Researcher: The target is an EF0163 family protein from Enterococcus faecalis.

Target sequence: TDFSLSESDSKAFSEERTRDTVSETTETSVKEMKVNNKELLQSFGEAYANYSSINDRNEKLKKLMTAECIKKNGIDVKTAVQLSSEGNVETVYQSGDNKYAVILTCKQSGRTIRVLLLASVKDGKISEMTYNTIKQEY

Starting minibinder: NEYEYIFEYEVDQMFDVLNALQDVIKKAQKGEETVEAVESNLKAYQFAFANFKRNMKKLAEEDPALIGATEKAVAFFQEQGEINEGLYLELKGQ

A model of the two together, with the target as the first chain:
């Protein structure tokens, strides 16, 4: 009877130690990746909300995006367009595995607009994105 | 309504991009700007127009009353893009 309890405790302890070690390692890696990705998306949103020109915006964005995403979205293209933006990141939301939604409120050319950035992350960089003007939800 | 507000914003932005391209082309025709600058601004227009088209499709789906306006706006900026690309090619060929 006493040995049965000891055997159960030893088996449970061994299983918990093995699962805890694997779970802790996996959980720690996932936590670090999630924290890094949210910091990335915060910076990405800040760059899209706050800039003195499109060229200024694009120089900030290049540091946060994969080469393919830069090219697909024309972030490496210079332009004479004189547009500035002042705004805030309202929300960074994880919508799926490596998929995020960022809500911005911006003032541009006398208009207050709300923007939804939909983004994917690969290896710590924005790998896909769309820029969407959305309702104010009032 | 809010969909009309978004439509007006998107159109205003496309006009800003178009005006910048037209100004760079005019300067290049006078020898006051490079053909490379025209090419860069034409590419910027093309990227902006692709995004514009996507947003116009979404607006028309969300507010069917805007179908006519969005179609006319897309057609207008498509035509302007073709005209200005032609001017770029003339400058490049010189």
């Amino acid at each position: 009877t006493d040995f049965s309890l000891s055997e159960s405790d030893s088996k449970a302890f061994s299983e918990e130690r093995t699962r805890d070690t694997v779970s802790e390692t996996t959980e720690t890696s996932v936590k670090e990746m999630k924290v890094n990705n949210k910091e990335l998306l915060q910076s990405f949103g800040e760059a899209y909300a706050n800039y003195s020109s499109i060229n200024d915006r694009n120089e900030k964005l290049k540091k946060l995006m994969t080469a393919e995403c830069i090219k697909k979205n024309g972030i490496d293209v210079k332009t004479a367009v004189q547009l500035s933006s002042e705004g805030n990141v309202e929300t960074v939301y994880q919508s799926g595995d490596n998929k995020y939604a960022v809500i911005l409120t911006c003032k541009q050319s006398g208009r207050t607009i709300r923007v939804l950035l939909l983004a994917s992350v690969k290896d710590g960089k924005i790998s896909e994105m769309t820029y969407n003007t959305i309702k104010q939800e009032y | 309504n809010e969909y009309e507000y978004i439509f007006e914003y998107e159109v205003d932005q496309m006009f800003d991009v178009l005006n910048a391209l037209q100004d760079v082309i005019k300067k290049a025709q006078k020898g006051e700007e490079t053909v490379e600058a025209v090419e860069s601004n034409l590419k910027a227009y093309q990227f902006a127009f692709a995004n514009f088209k996507r947003n116009m499709k979404k607006l028309a789906e969300e507010d069917p009353a805007l179908i006519g306006a969005t179609e006319k706006a897309v057609a207008f900026f498509q035509e302007q893009g073709e005209i200005n690309e032609g001017l770029y090619l003339e400058l490049k060929g010189q």

Modeller: All structures and binding outcomes here are computed predictions, not measurements.

Researcher: With the starting design as our template, would Y5S make the binder better?

Modeller: Probably not; it looks unchanged. Tyr5, on the binder's first helix, rests against target Arg111 and hydrogen-bonds to the backbone of target Thr112. Serine keeps neither contact. Other contacts shift, including a new hydrogen bond from binder Asn51 to target Tyr131, which may compensate.

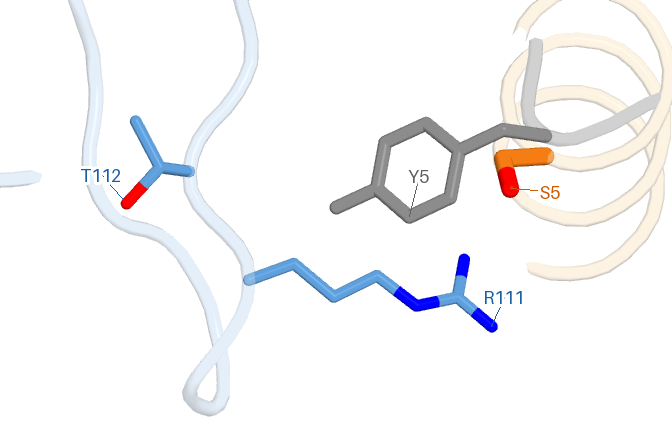
Y5S beside target Arg111 and Thr112, with the old side chain gray, the new one orange and target residues blue. Here and below, any dashes link polar atoms that lie close in one sampled model; the description keeps to bonds found in a majority of the models.

Researcher: Gain, loss or no change from N41F+F47V?

Modeller: A large predicted loss, with no reliable binding pose. On the binder's second helix, Asn41 hydrogen-bonds to target Thr79 and the Ala80 backbone, while Phe47 covers target Lys72, Asn73, Gly74 and Val77. Phenylalanine cannot make those bonds and valine covers less surface, so either replacement could be responsible.

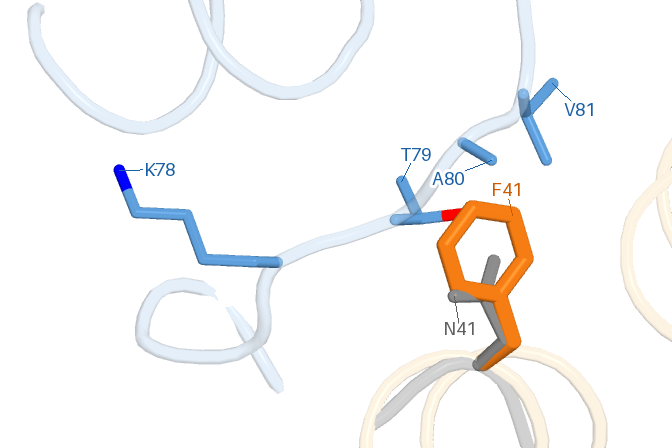
N41F overlaid on the template's pose, near target Lys78, Thr79, Ala80 and Val81.

Researcher: Does R54Y cost us anything in binding?

Modeller: Yes, a great deal is predicted to go, and the pose becomes uncertain. Binder Arg54 reaches a target strand, lying against Thr130 and hydrogen-bonding to the Tyr131 backbone. A rigid tyrosine ring probably cannot copy arginine's flexible reach and bonding geometry.

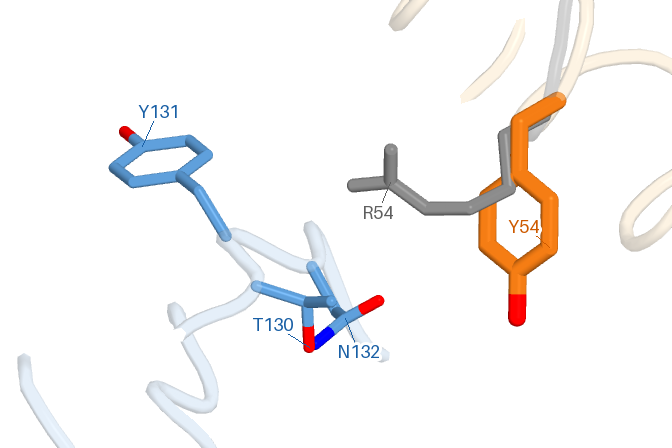
R54Y overlaid on the template's pose, near target Thr130, Tyr131 and Asn132.

Researcher: Would A20W improve the binder?

Modeller: Probably not; it looks far worse, with no convincing pose. Ala20, on the first helix, sits against Ala80 and Val81 in a target loop. I infer that the space is too tight for tryptophan.

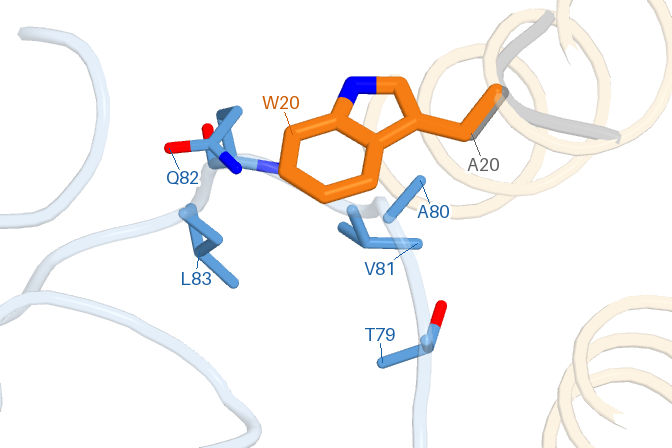
A20W overlaid on the template's pose, beside target residues Thr79 through Leu83.

Researcher: Gain, loss or no change from Y5A?

Modeller: No predicted change. Like serine, alanine gives up the contacts with target Arg111 and Thr112, and the bond from binder Asn51 to target Tyr131 appears again. The tyrosine seems dispensable, though removing it brings no advantage.

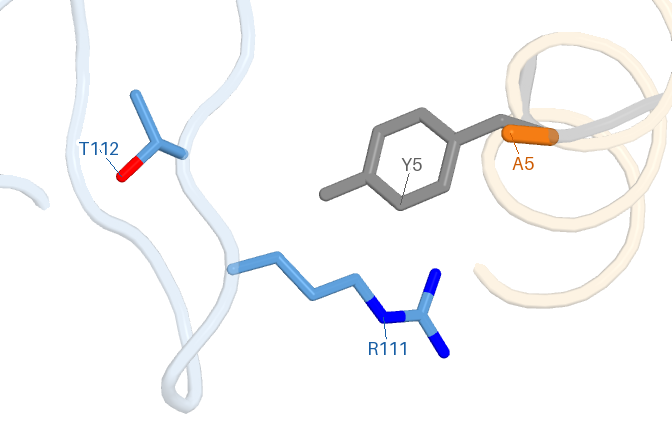
Y5A beside target Arg111 and Thr112.

Researcher: Is there a binding cost to A20M+F47I?

Modeller: Yes, a heavy one in the prediction, which finds no dependable pose. Methionine may crowd target Ala80 and Val81, while isoleucine lacks the broad ring that spans the target's Lys72 to Val77 patch. Their effects can't be separated.

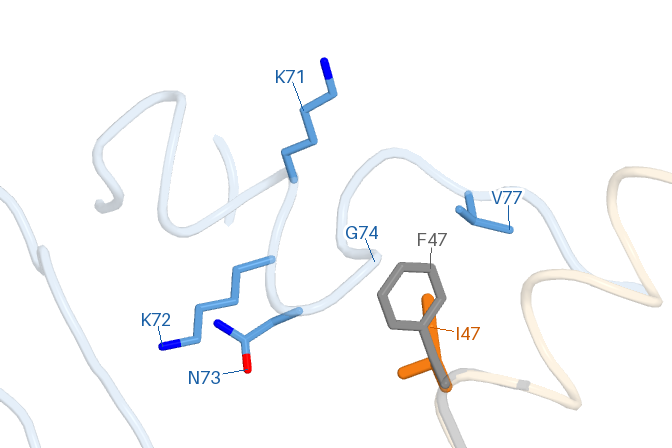
F47I overlaid on the template's pose, near target Lys71, Lys72, Asn73, Gly74 and Val77.

Researcher: Would A44F+N55Q make the binder better?

Modeller: Probably, yes. Both sit on the second helix, where Ala44 and Asn55 only graze the target. Phe44 now nestles against target Ile54, Thr79 and Val81, a largely hydrophobic surface suited to a ring. The longer Gln55 hydrogen-bonds to the backbone of target Thr133, and binder Glu8 gains a salt bridge with target Arg111. Neither replacement can take the credit alone, and this candidate becomes the template.

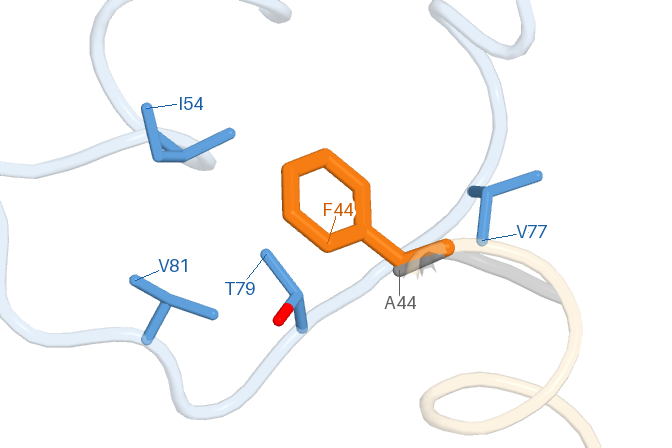
A44F beside target Ile54, Val77, Thr79 and Val81.

Researcher: Gain, loss or no change from A20Q?

Modeller: A predicted loss. Glutamine still touches target Ala80 and Val81, but binder Val17 loses its packing with target Val81, and binder Asn41 with target Thr79. The larger side chain seems to disturb its neighbours' fit.

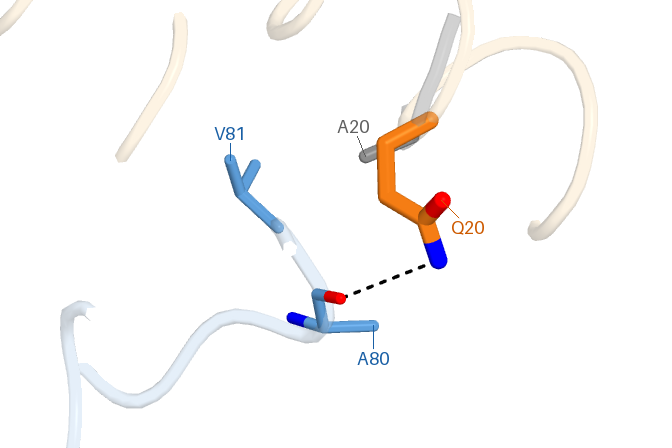
A20Q beside target Ala80 and Val81.

Researcher: Does E8Q cost us anything?

Modeller: No cost; modelled binding holds, and the template stays. On the first helix, Glu8's salt bridge with target Arg111 becomes simple packing by neutral glutamine. That charge pair apparently adds little.

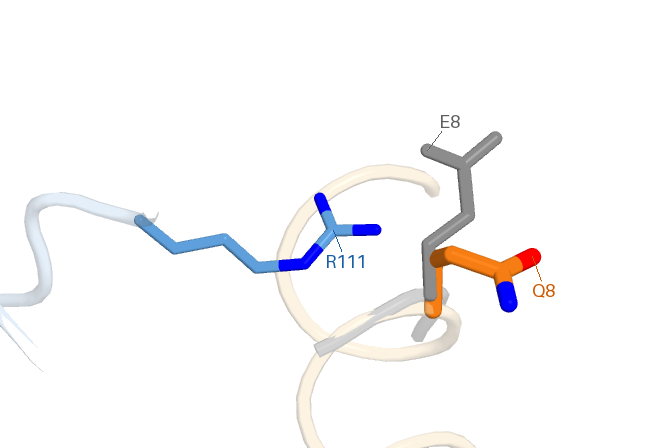
E8Q beside target Arg111.

Researcher: Would F47E+K58Y give a better binder?

Modeller: Probably not; it looks much worse. In this template, Phe47 lies across target Asn73, Gly74 and Val77, whereas glutamate keeps only Asn73. Binder position 58 hardly meets the target as either lysine or tyrosine. I suspect the lost ring, though the pairing leaves that unproven.

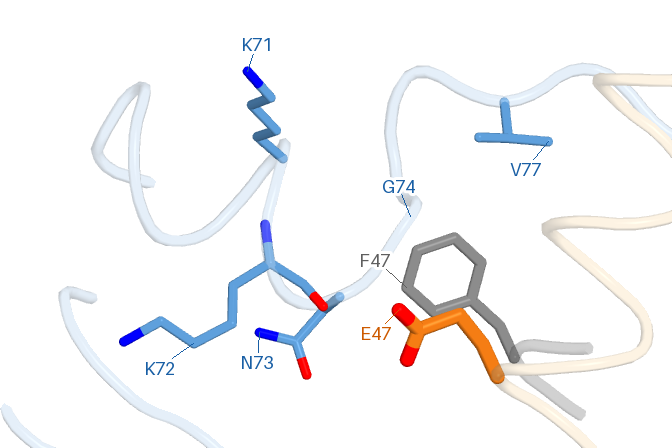
F47E beside target Lys71, Lys72, Asn73, Gly74 and Val77.

Researcher: Gain, loss or no change from E10R?

Modeller: A large loss is predicted. Glu10, on the first helix, hydrogen-bonds to target Thr133. Arginine reverses the charge and merely brushes target Tyr131 and Thr133, suggesting that this site wants a hydrogen-bond acceptor.

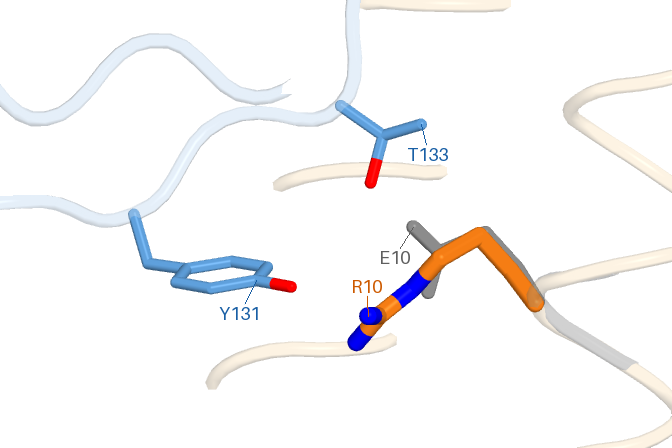
E10R beside target Tyr131 and Thr133.

Researcher: Do we give up any binding with S40M+K43I?

Modeller: Yes, a lot by prediction, and no trustworthy pose remains. On the second helix, Ser40 hydrogen-bonds to the backbone of target Lys78, and Lys43 leans on target Val77. Methionine removes the hydroxyl, and branched isoleucine may not reach as lysine does. Either could matter.

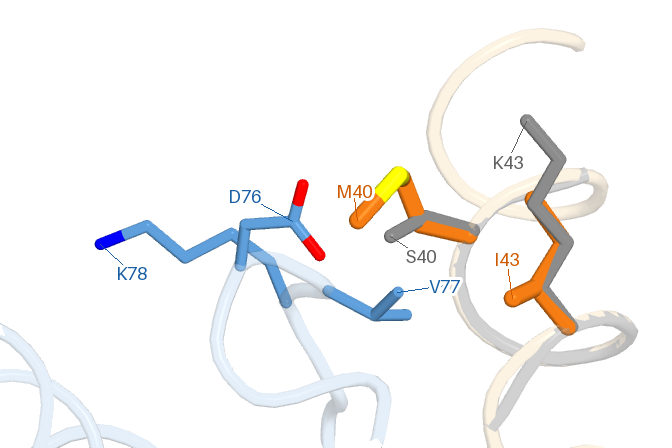
S40M+K43I overlaid on the template's pose, near target Asp76, Val77 and Lys78.

Researcher: Would E10D+S40E improve things?

Modeller: Probably not; it looks worse. Binder Asp10 keeps the hydrogen bond to target Thr133, but Glu40 only rests against target Lys78, losing serine's backbone bond. That makes position 40 the likelier cause, although neither replacement is isolated.

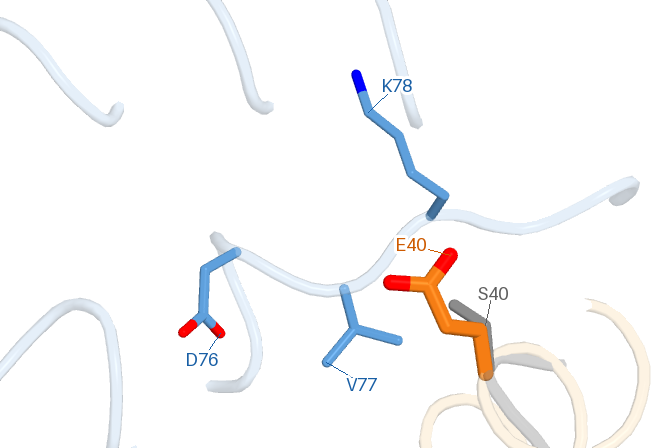
S40E beside target Asp76, Val77 and Lys78.

Researcher: Gain, loss or no change from A20G?

Modeller: No change is expected, so we keep alanine. Glycine scarcely reaches target Val81, and binder Val17 loses its contact there too, while binder Gln13 gains a hydrogen bond to target Ser109. Position 20 seems to tolerate shrinking better than growing.

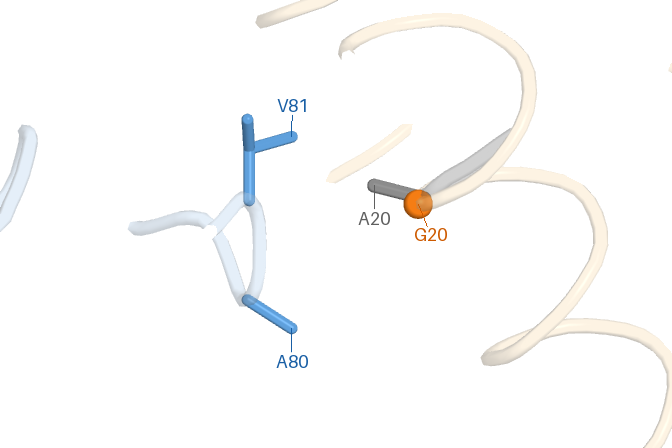
A20G beside target Ala80 and Val81.

Researcher: Does N41Y+R54Y cost us binding?

Modeller: Yes, the predicted loss is severe, with no credible pose. The pair removes Asn41's hydrogen bonds to target Thr79 and Ala80, and Arg54's to target Tyr131 and Asn132. R54Y alone is very damaging in the starting design, so this says little about Tyr41 itself.

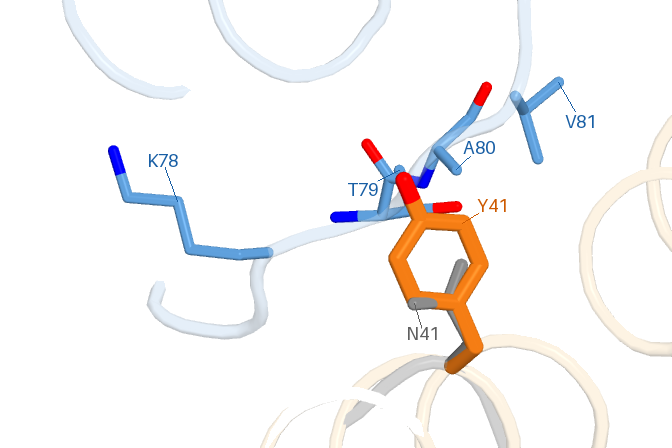
N41Y overlaid on the template's pose, near target Lys78, Thr79, Ala80 and Val81.

Researcher: Would V24T make the binder better?

Modeller: Probably not; it looks unchanged, and the template stands. Val24, on the first helix, only skims target Ala80, as does the similarly shaped threonine. Polarity seems unimportant at this edge.

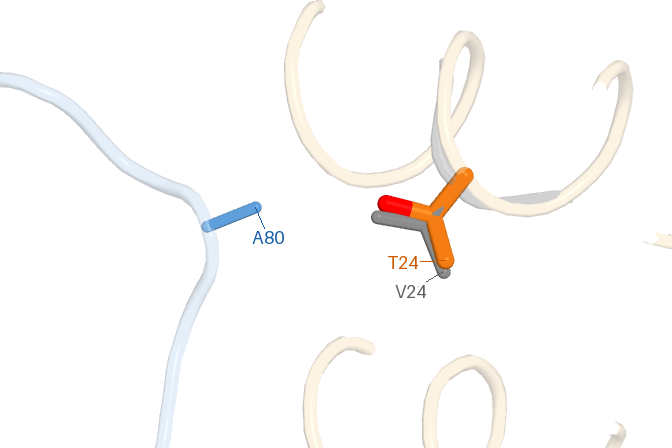
V24T beside target Ala80.

Researcher: Gain, loss or no change from D12M+N51Q?

Modeller: No predicted change, so neither is kept. Binder position 12 trades a salt bridge with target Arg111 for packing against target Ser109, and binder Ala20 loses touch with target Ala80. Gln51, like Asn51, hardly reaches target Tyr131. This salt bridge also appears replaceable.

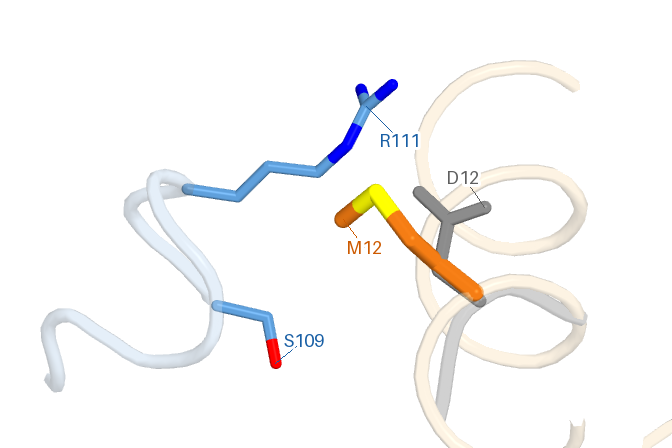
D12M beside target Ser109 and Arg111.

Researcher: Does Y9H cost us anything in binding?

Modeller: No, it is predicted to gain binding and becomes the template. On the first helix, histidine keeps tyrosine's hydrogen bond to target Gln108 and its packing against target Gln108, Arg111 and Ile113, but no longer touches target Thr133. Binder Arg54 regains contact with target Thr130, while binder Glu8 loses its salt bridge and Gln13 its bond to target Gln108. The smaller ring may fit more comfortably, but the contacts don't clearly explain the gain.

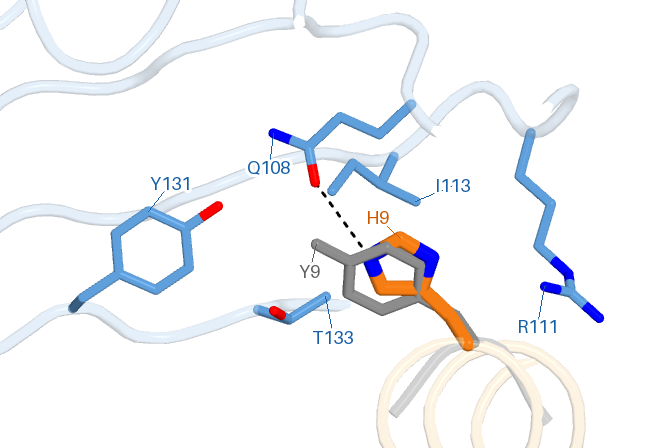
Y9H beside target Gln108, Arg111, Ile113, Tyr131 and Thr133.

Researcher: Which design is best overall?

Modeller: The one carrying Y9H+A44F+N55Q. It is predicted to bind far better than the starting design, with a confidently modelled interface.

Final sequence: NEYEYIFEHEVDQMFDVLNALQDVIKKAQKGEETVEAVESNLKFYQFAFANFKRQMKKLAEEDPALIGATEKAVAFFQEQGEINEGLYLELKGQ

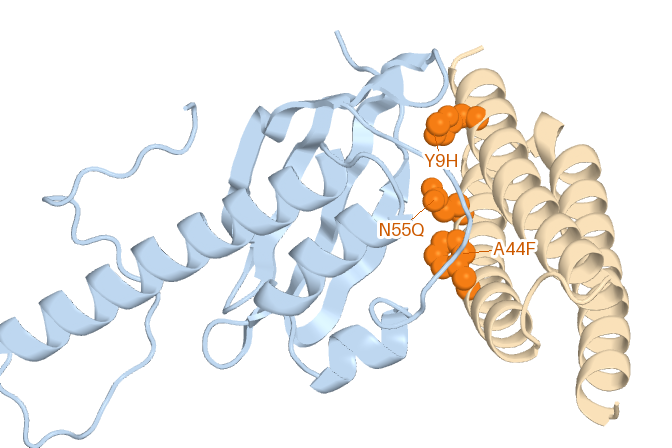
The final complex, with the target pale blue, the binder pale orange and side chains that differ from the start as orange spheres.

Researcher: What does this target want from a binder?

Modeller: The predictions favor a close fit along the target's loop around Val77 to Val81. That means a small residue at binder position 20, hydrogen-bonding Ser40 and Asn41, and phenylalanines at 44 and 47, although the evidence for all but position 20 comes from paired replacements.

Along the target's strands, they favor histidine at binder position 9, an acidic acceptor at 10 for target Thr133, and long polar side chains, Arg54 and Gln55, that reach the target backbone. Gln55's support is shared with Phe44. Binder positions 5, 8, 12, 24 and 51 look more forgiving.

The predictions argue against bulk at 20, arginine at 10 and tyrosine at 54 and, less certainly, against removing the ring at 47 or the backbone hydrogen bonds at 40 and 41.